Side-chain changes in a minibinder against ribonuclease P protein

A protein surface that mixes charged side chains with aromatic rings and small nonpolar groups poses two problems at once: a binder has to fit its shape, and it has to compensate the polar groups from which it displaces water. The site examined here, on the ribonuclease P protein component of an Alphaproteobacteria bacterium, was of this kind. It included a helix bearing arginine, lysine, histidine, tyrosine and alanine, together with a short strand and nearby loops.

Target sequence: MSKALPFYTLTKRSQFVALRDAEQKYVTPSCVVQYLHPASLPQHARYSQPMPPFFFAVGYTVTKKCGNAVVRNRMKRRLRAVMREVMKEYGVQHFPQGCICVVIARHSLNEYDYPTLLHHVRRAMKHIAYQFAHQGQHHVVAC

The starting design was an 80-residue minibinder that met the site with two helices.

Starting sequence: GLEEMHRAKQAEAKRLNQHYVALVQRADELRAKYGPNSPEYKAQIAKIVRVDAVLEVAYNQGFIKLAMVRAERRLLGLPQ

Co-folded model of the target and the binder:
């Protein structure tokens, strides 16, 4: 029986900065997915209330260079829909300790149909899951 | 052994992903120069799709090898 992990929406500037500063990202034709393991989130980027050690969190970035408000809102809606579908598919099975993502729209995002956009995000999440899976095999070696 | 094979698959996926990213960067250049409806840009997108298919196989094989490594460690009583 799988257990659901808490799901947060990233809203604080410090959280977005933490993802940018981690310099871990996956580039697709439609978007860039910045990622970070929940254990690596700096204390100053956490919410002030106690947080569980493992969780999912997602934020979205669509800059004004992507277009007017109508265009940007469409991009954000499409990314949220795709992320919801992919997270149902990948969930705790592939991310037993959760995952923190910032999904950054690329200017070309609205040029892709939904199945293609879904594929791009699925590829990104597969990459991240693979990185986390083999990182979990390694002990931290002080020497 | 299985761990060496997994490391080899991991390295292959990394090389393919670097190639994929370079193709995406080139697509940006072609889009800017010739436009999103140009044959140049569309040809680059098709190339990305072909490399994406190869990369999908590489990731799947990486997961399979990792699962095999973990199964072997479990049977031998070794740390996961």
């Amino acid at each position: 029986m799988s257990k659901a992990l808490p799901f947060y929406t990233l809203t604080k500037r410090s959280q977005f900065v933490a993802l940018r500063d981690a310099e871990q990202k996956y580039v697709t034709p439609s978007c860039v997915v910045q990622y970070l393991h929940p254990a690596s989130l700096p204390q100053h980027a956490r919410y002030s209330q106690p947080m569980p050690p493992f969780f999912f969190a997602v934020g979205y970035t669509v800059t004004k260079k992507c277009g007017n408000a109508v265009v940007r809102n469409r991009m954000k809606r499409r990314l949220r829909a795709v992320m919801r579908e992919v997270m149902k598919e990948y969930g705790v099975q592939h991310f037993p300790q959760g995952c923190i993502c910032v999904v950054i729209a690329r200017h070309s995002l609205n040029e892709y149909d939904y199945p293609t956009l879904l594929h791009h995000v699925r590829r990104a999440m597969k990459h991240i899951a693979y990185q986390f899976a083999h990182q979990g095999q390694h002990h931290v070696v002080a020497c | 052994g299985l761990e060496e094979m997994h490391r080899a698959k991991q390295a292959e996926a990394k090389r393919l992903n670097q190639h994929y990213v370079a193709l995406v960067q080139r697509a940006d250049e072609l889009r800017a120069k010739y436009g999103p409806n140009s044959p140049e840009y569309k040809a680059q997108i098709a190339k990305i799709v072909r490399v994406d298919a190869v990369l999908e196989v590489a990731y799947n094989q990486g997961f399979i090898k990792l699962a095999m490594v973990r199964a072997e460690r479990r049977l031998l009583g070794l740390p996961q």

All structures and binding outcomes described here were predicted from models of the complex, and none was measured. Each step made one change to the working design, the best variant up to that point, and was ranked against it.

The first step was E56Q, in the binder's second helix, where Glu56 rested against target Arg123 and formed salt bridges with Arg123 and Lys126. In the presence of E56Q, predicted binding was greatly diminished, and the change was dropped. The variant could not be placed on the target with confidence. Since glutamine has nearly the shape of glutamate, the likely cause was the loss of negative charge beside these basic residues.

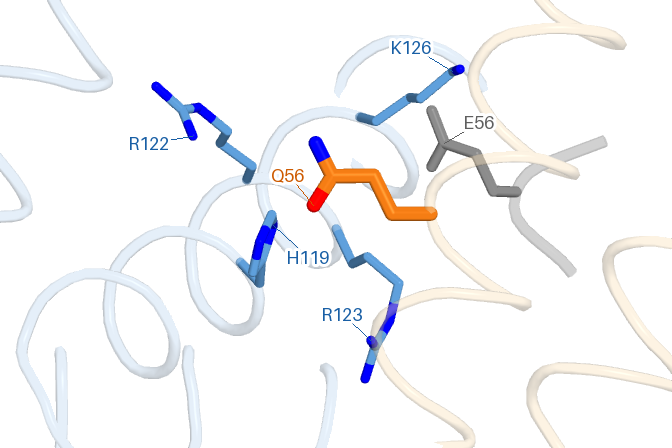
E56Q near target His119, Arg122, Arg123 and Lys126, with the old side chain in gray, the new one in orange and target residues in blue. These views use one predicted model apiece and draw its polar contacts as dashes; the description keeps to bonds found in a majority of the models.

Step two, Y20F, altered Tyr20 in the binder's first helix, which lay against Tyr26 of the target strand. The complex was predicted to be much less stable, so tyrosine stayed. No reliable binding arrangement emerged. Phenylalanine lacks only the hydroxyl, which suggested that this group mattered, although Tyr20 had shown no hydrogen bond to the target that would explain why.

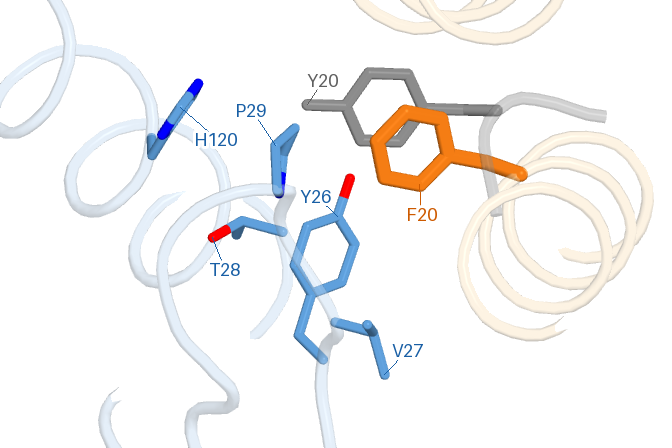
Y20F with target Tyr26, Val27, Thr28, Pro29 and His120.

Step three, L66Q, replaced a leucine of the second helix that touched target Ala133. In the model, this rendered the binder far less sticky toward the target, and it was not kept. The variant's position was too uncertain for contacts to be assigned. An alanine methyl group offers an amide no hydrogen-bonding partner, so glutamine probably suited this nonpolar spot poorly.

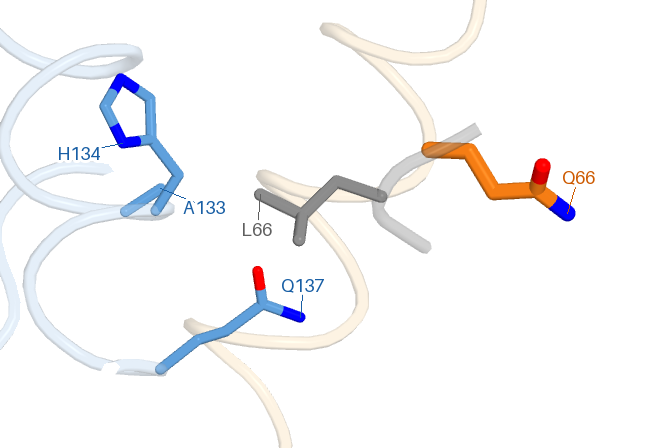
L66Q, overlaid on the earlier design's pose, with target Ala133, His134 and Gln137.

Step four, Y20M, returned to the binder tyrosine that lay against target Tyr26. With methionine there, computed binding was sharply diminished, and the starting design remained in place. The binder shifted, and Met20 met target Pro29. Binder Asp28 gained a hydrogen bond to target His107, while binder Tyr41 and Ile48 reached target Glu111 and Pro29, respectively. Along the target helix, however, His134 lost its packing with binder Gln10, Arg123 its backbone hydrogen bond with binder Asp52, and Lys126 its packing with binder Tyr59. Together with Y20F, this suggested that hydrophobic bulk alone could not stand in for tyrosine.

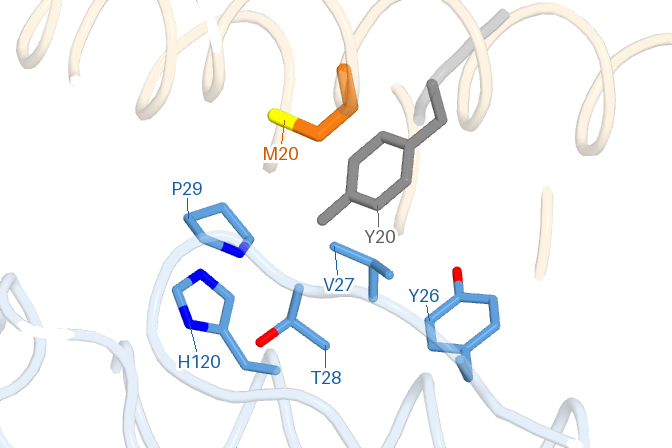
Y20M with target Tyr26, Val27, Thr28, Pro29 and His120.

Step five, V24Y, changed a valine of the first helix that sat against target Pro29. The modelled complex was far less stable, and the change was discarded. No dependable pose was found, perhaps because the long, rigid tyrosine side chain did not fit the space that valine had occupied.

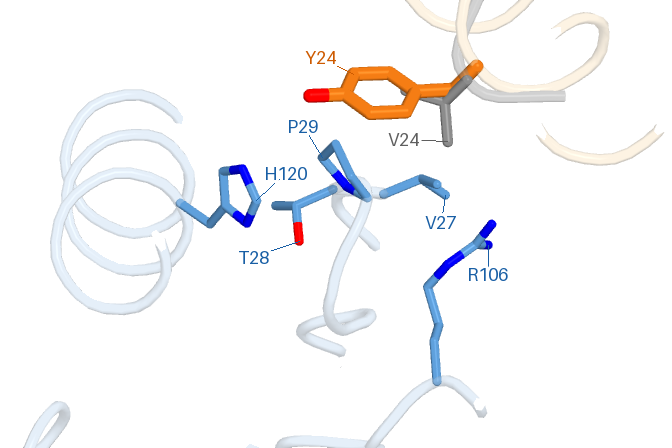
V24Y, overlaid on the earlier design's pose, with target Val27, Thr28, Pro29, Arg106 and His120.

Step six, V24I, replaced the same valine beside target Pro29. The binder was predicted to be stickier toward the target, and this variant became the working design. Ile24 kept the contact with Pro29 and extended it to target Val27 and Thr28, while binder Tyr41 gained a hydrogen bond to target Glu111. Isoleucine retains the branching of valine and adds one carbon, which plausibly filled space along the strand without the crowding expected of tyrosine.

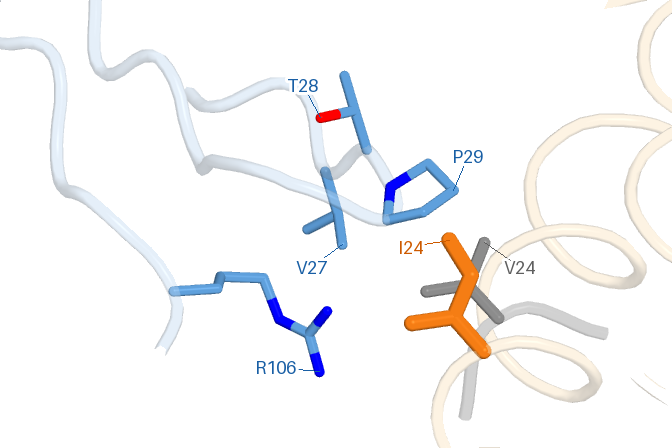
V24I with target Val27, Thr28, Pro29 and Arg106.

Step seven, P36R, fell in a binder loop, where Pro36 only grazed target Glu111. Predicted binding was essentially unaffected, and proline was retained. Arg36 likewise made only glancing contact with Glu111. Despite the opposite charges no salt bridge formed, possibly because a flexible side chain at the rim was as well served by water.

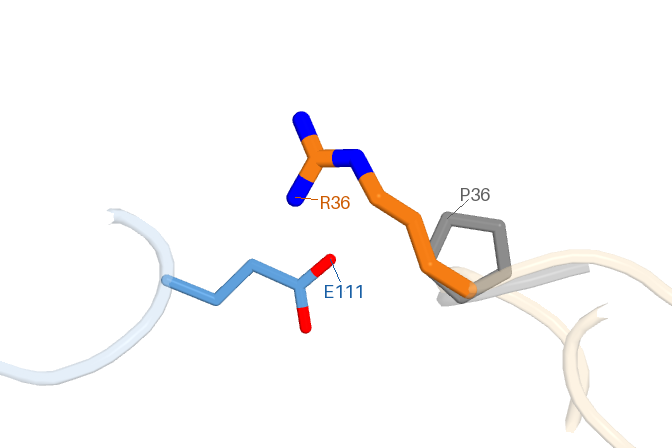
P36R with target Glu111.

Step eight was Q10R, in the first helix. Binder Gln10 lay against target Tyr130 and His134 and was hydrogen-bonded to the latter. With arginine in its place, the complex was computed to be about as stable as before, and the change was not adopted. Arg10 reproduced the glutamine's contacts, so either long polar side chain appeared adequate. Binder His6 and Phe63 lost their contacts with target Tyr130, at no evident net cost.

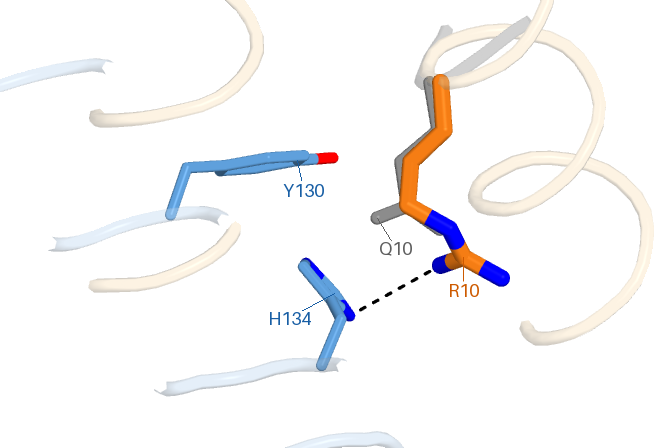
Q10R with target Tyr130 and His134.

Step nine, R31Y, lay further along the first helix. Binder Arg31 packed against and hydrogen-bonded to target His107, and formed a salt bridge with target Glu111. The change rendered the binder much less sticky in the prediction and was rejected. The model settled on no trustworthy arrangement. Tyrosine can pack and donate a hydrogen bond, but it lacks the charge and flexibility of arginine, which these target loop residues probably favored.

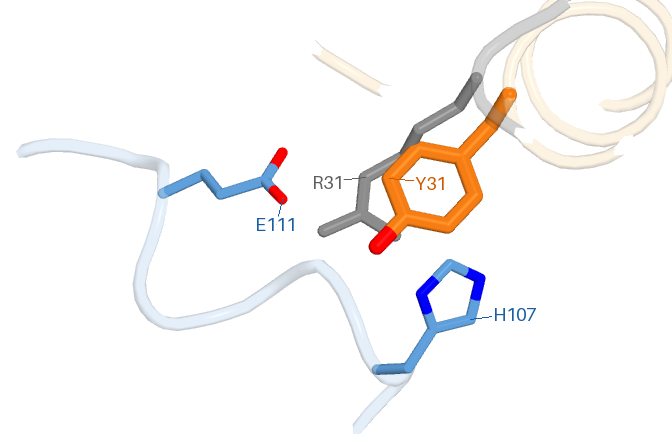
R31Y, overlaid on the earlier design's pose, with target His107 and Glu111.

Step ten, L55I, changed a leucine of the second helix that, in the working design, only brushed target Tyr26 and Arg123. In its presence, modelled binding appeared little altered, and leucine stayed. Ile55 packed against Arg123, and binder His6 came to rest on target His134. Rearranging the same nonpolar atoms apparently added too little to matter.

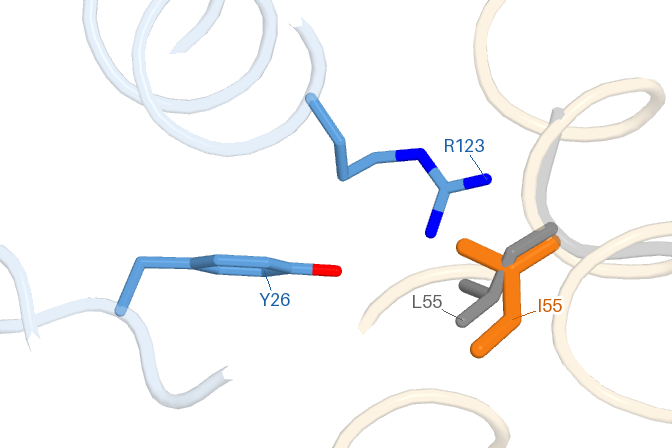
L55I with target Tyr26 and Arg123.

Step eleven, L66I, revisited the binder leucine that touched target Ala133. The complex was expected to be roughly as stable as before, so the working design did not change. Ile66 contacted target Tyr130, Ala133 and His134, and binder His6 gained a hydrogen bond to His134. Set beside L66Q, this suggested that nonpolar character mattered more here than the exact branching or the breadth of contact.

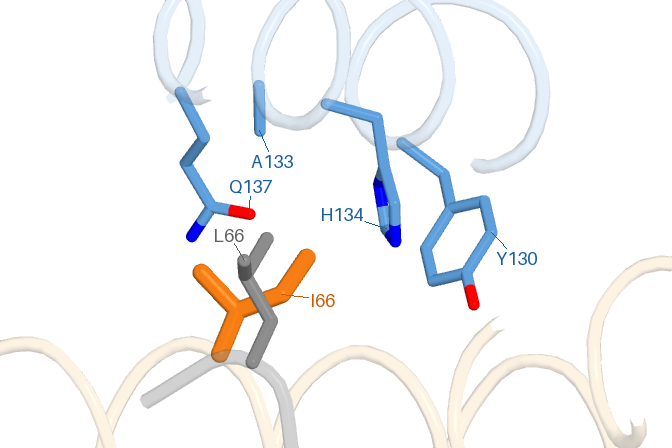
L66I with target Tyr130, Ala133, His134 and Gln137.

Step twelve, Y41F, concerned a tyrosine of the second helix that was hydrogen-bonded to target Glu111. The modelled binder was about as sticky as before, and the change was not carried forward. Phe41 made no persistent contact with the target. The hydrogen bond therefore seemed dispensable, perhaps because water or binder Arg31 could satisfy Glu111 without it.

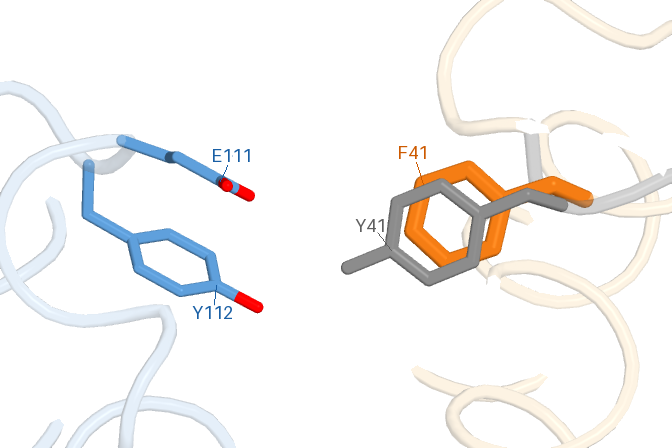
Y41F with target Glu111 and Tyr112.

Step thirteen was D52R, in the second helix. Binder Asp52 touched and hydrogen-bonded to target His119, and engaged target Arg123 through a salt bridge and a backbone hydrogen bond. With D52R, predicted binding fell steeply, and aspartate was kept. The variant had no well-defined position on the target. Reversing the charge probably turned attraction to Arg123 into repulsion, and the longer side chain may also have crowded His119.

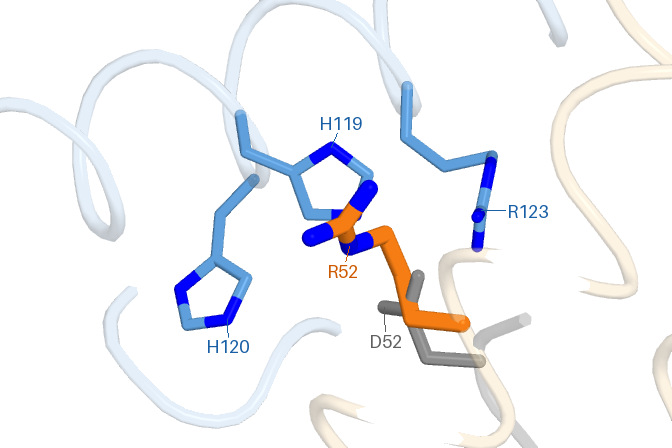
D52R, overlaid on the earlier design's pose, with target His119, His120 and Arg123.

Step fourteen, P79M, lay in the binder's C-terminal loop, where Pro79 touched target Val140. The computed stability of the complex stayed about the same, and proline remained. Met79 held no lasting contact with the target, while binder His6 gained packing and a hydrogen bond with target His134. Either the tail contact contributed little or these gains offset its loss.

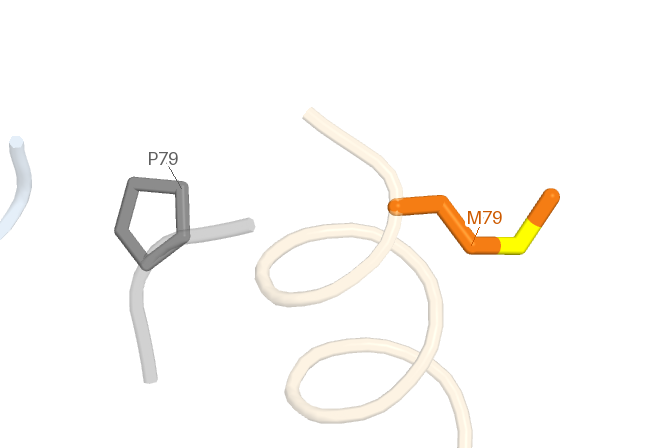
P79M, with the old binder overlaid on the new pose and no target residue near enough to be drawn.

Step fifteen, K65L, replaced a lysine of the second helix that had no consistent contact with the target. The change was predicted to make the binder stickier, and it joined V24I in the working design. Leu65 had no consistent target contact either, so the contacts did not explain the gain. Leucine may have steadied the helix that presents binder Phe63 and Leu66, but this remained conjecture.

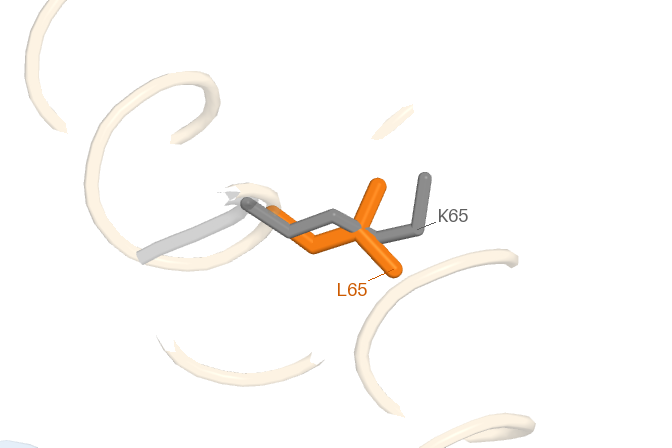
K65L, with no target residue near enough to be drawn.

Step sixteen applied L55I to this new working design, in which binder Leu55 still only skimmed target Tyr26 and Arg123. Predicted binding appeared unaffected, and the change was left out. Ile55 again packed against Arg123, and target Tyr130 gained contact with binder Tyr59 while losing it with binder Leu66. The similar result in both backgrounds suggested that the position hardly distinguished between the two isomers.

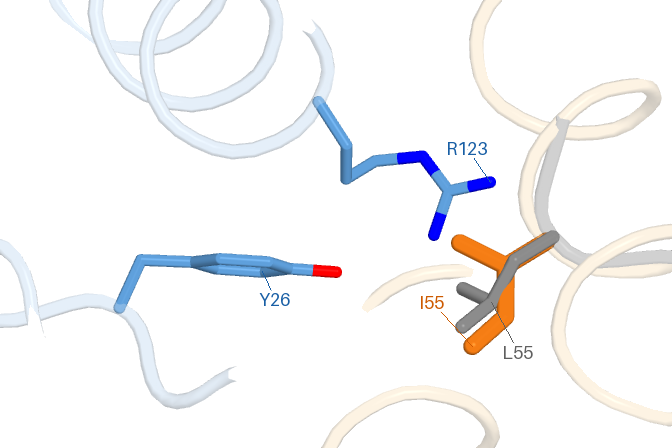
L55I in the design carrying Leu65, with target Tyr26 and Arg123.

The best design of the series carried V24I and K65L, and its predicted binding ranked far above that of the start. Its interface was modelled with confidence.

Final sequence: GLEEMHRAKQAEAKRLNQHYVALIQRADELRAKYGPNSPEYKAQIAKIVRVDAVLEVAYNQGFILLAMVRAERRLLGLPQ

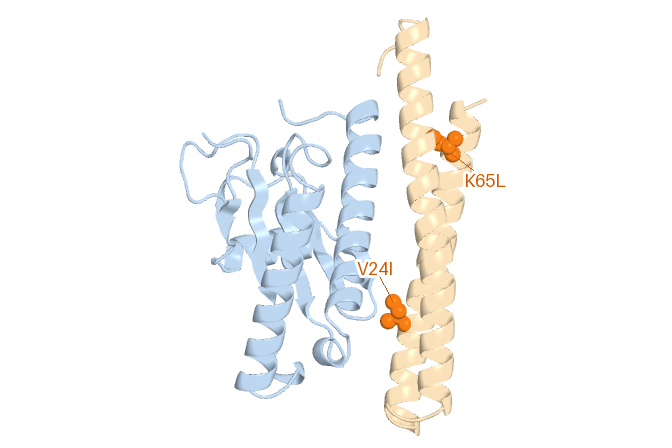
The whole final complex, with the target in pale blue, the binder in pale orange and the side chains changed by V24I and K65L as orange spheres.

Overall, the predictions favored a binder that matched the target's charges locally. Acidic side chains at binder positions 52 and 56 suited the stretch of target helix bearing His119, Arg123 and Lys126, while binder Arg31 suited target His107 and Glu111. Beside the target strand and Pro29, they favored isoleucine at binder position 24 and tyrosine at position 20, which in the final model lay against Pro29 instead of Tyr26. Binder position 66 called for a nonpolar side chain, leucine or isoleucine, against target Ala133, and leucine was preferred to lysine at position 65, outside the contact surface. Binder Tyr59 and Phe63 also lay along the target helix, and binder Asp28 paired with target Arg106, but these positions were not varied.

The changes to avoid, according to the predictions, were neutralizing binder Glu56, reversing the charge of Asp52, putting tyrosine at position 24 or 31, exchanging Tyr20 for phenylalanine or methionine, and placing a polar amide at position 66. The substitutions tried at binder positions 10, 36, 41, 55 and 79 made little difference to expected binding, even where individual contacts were gained or lost.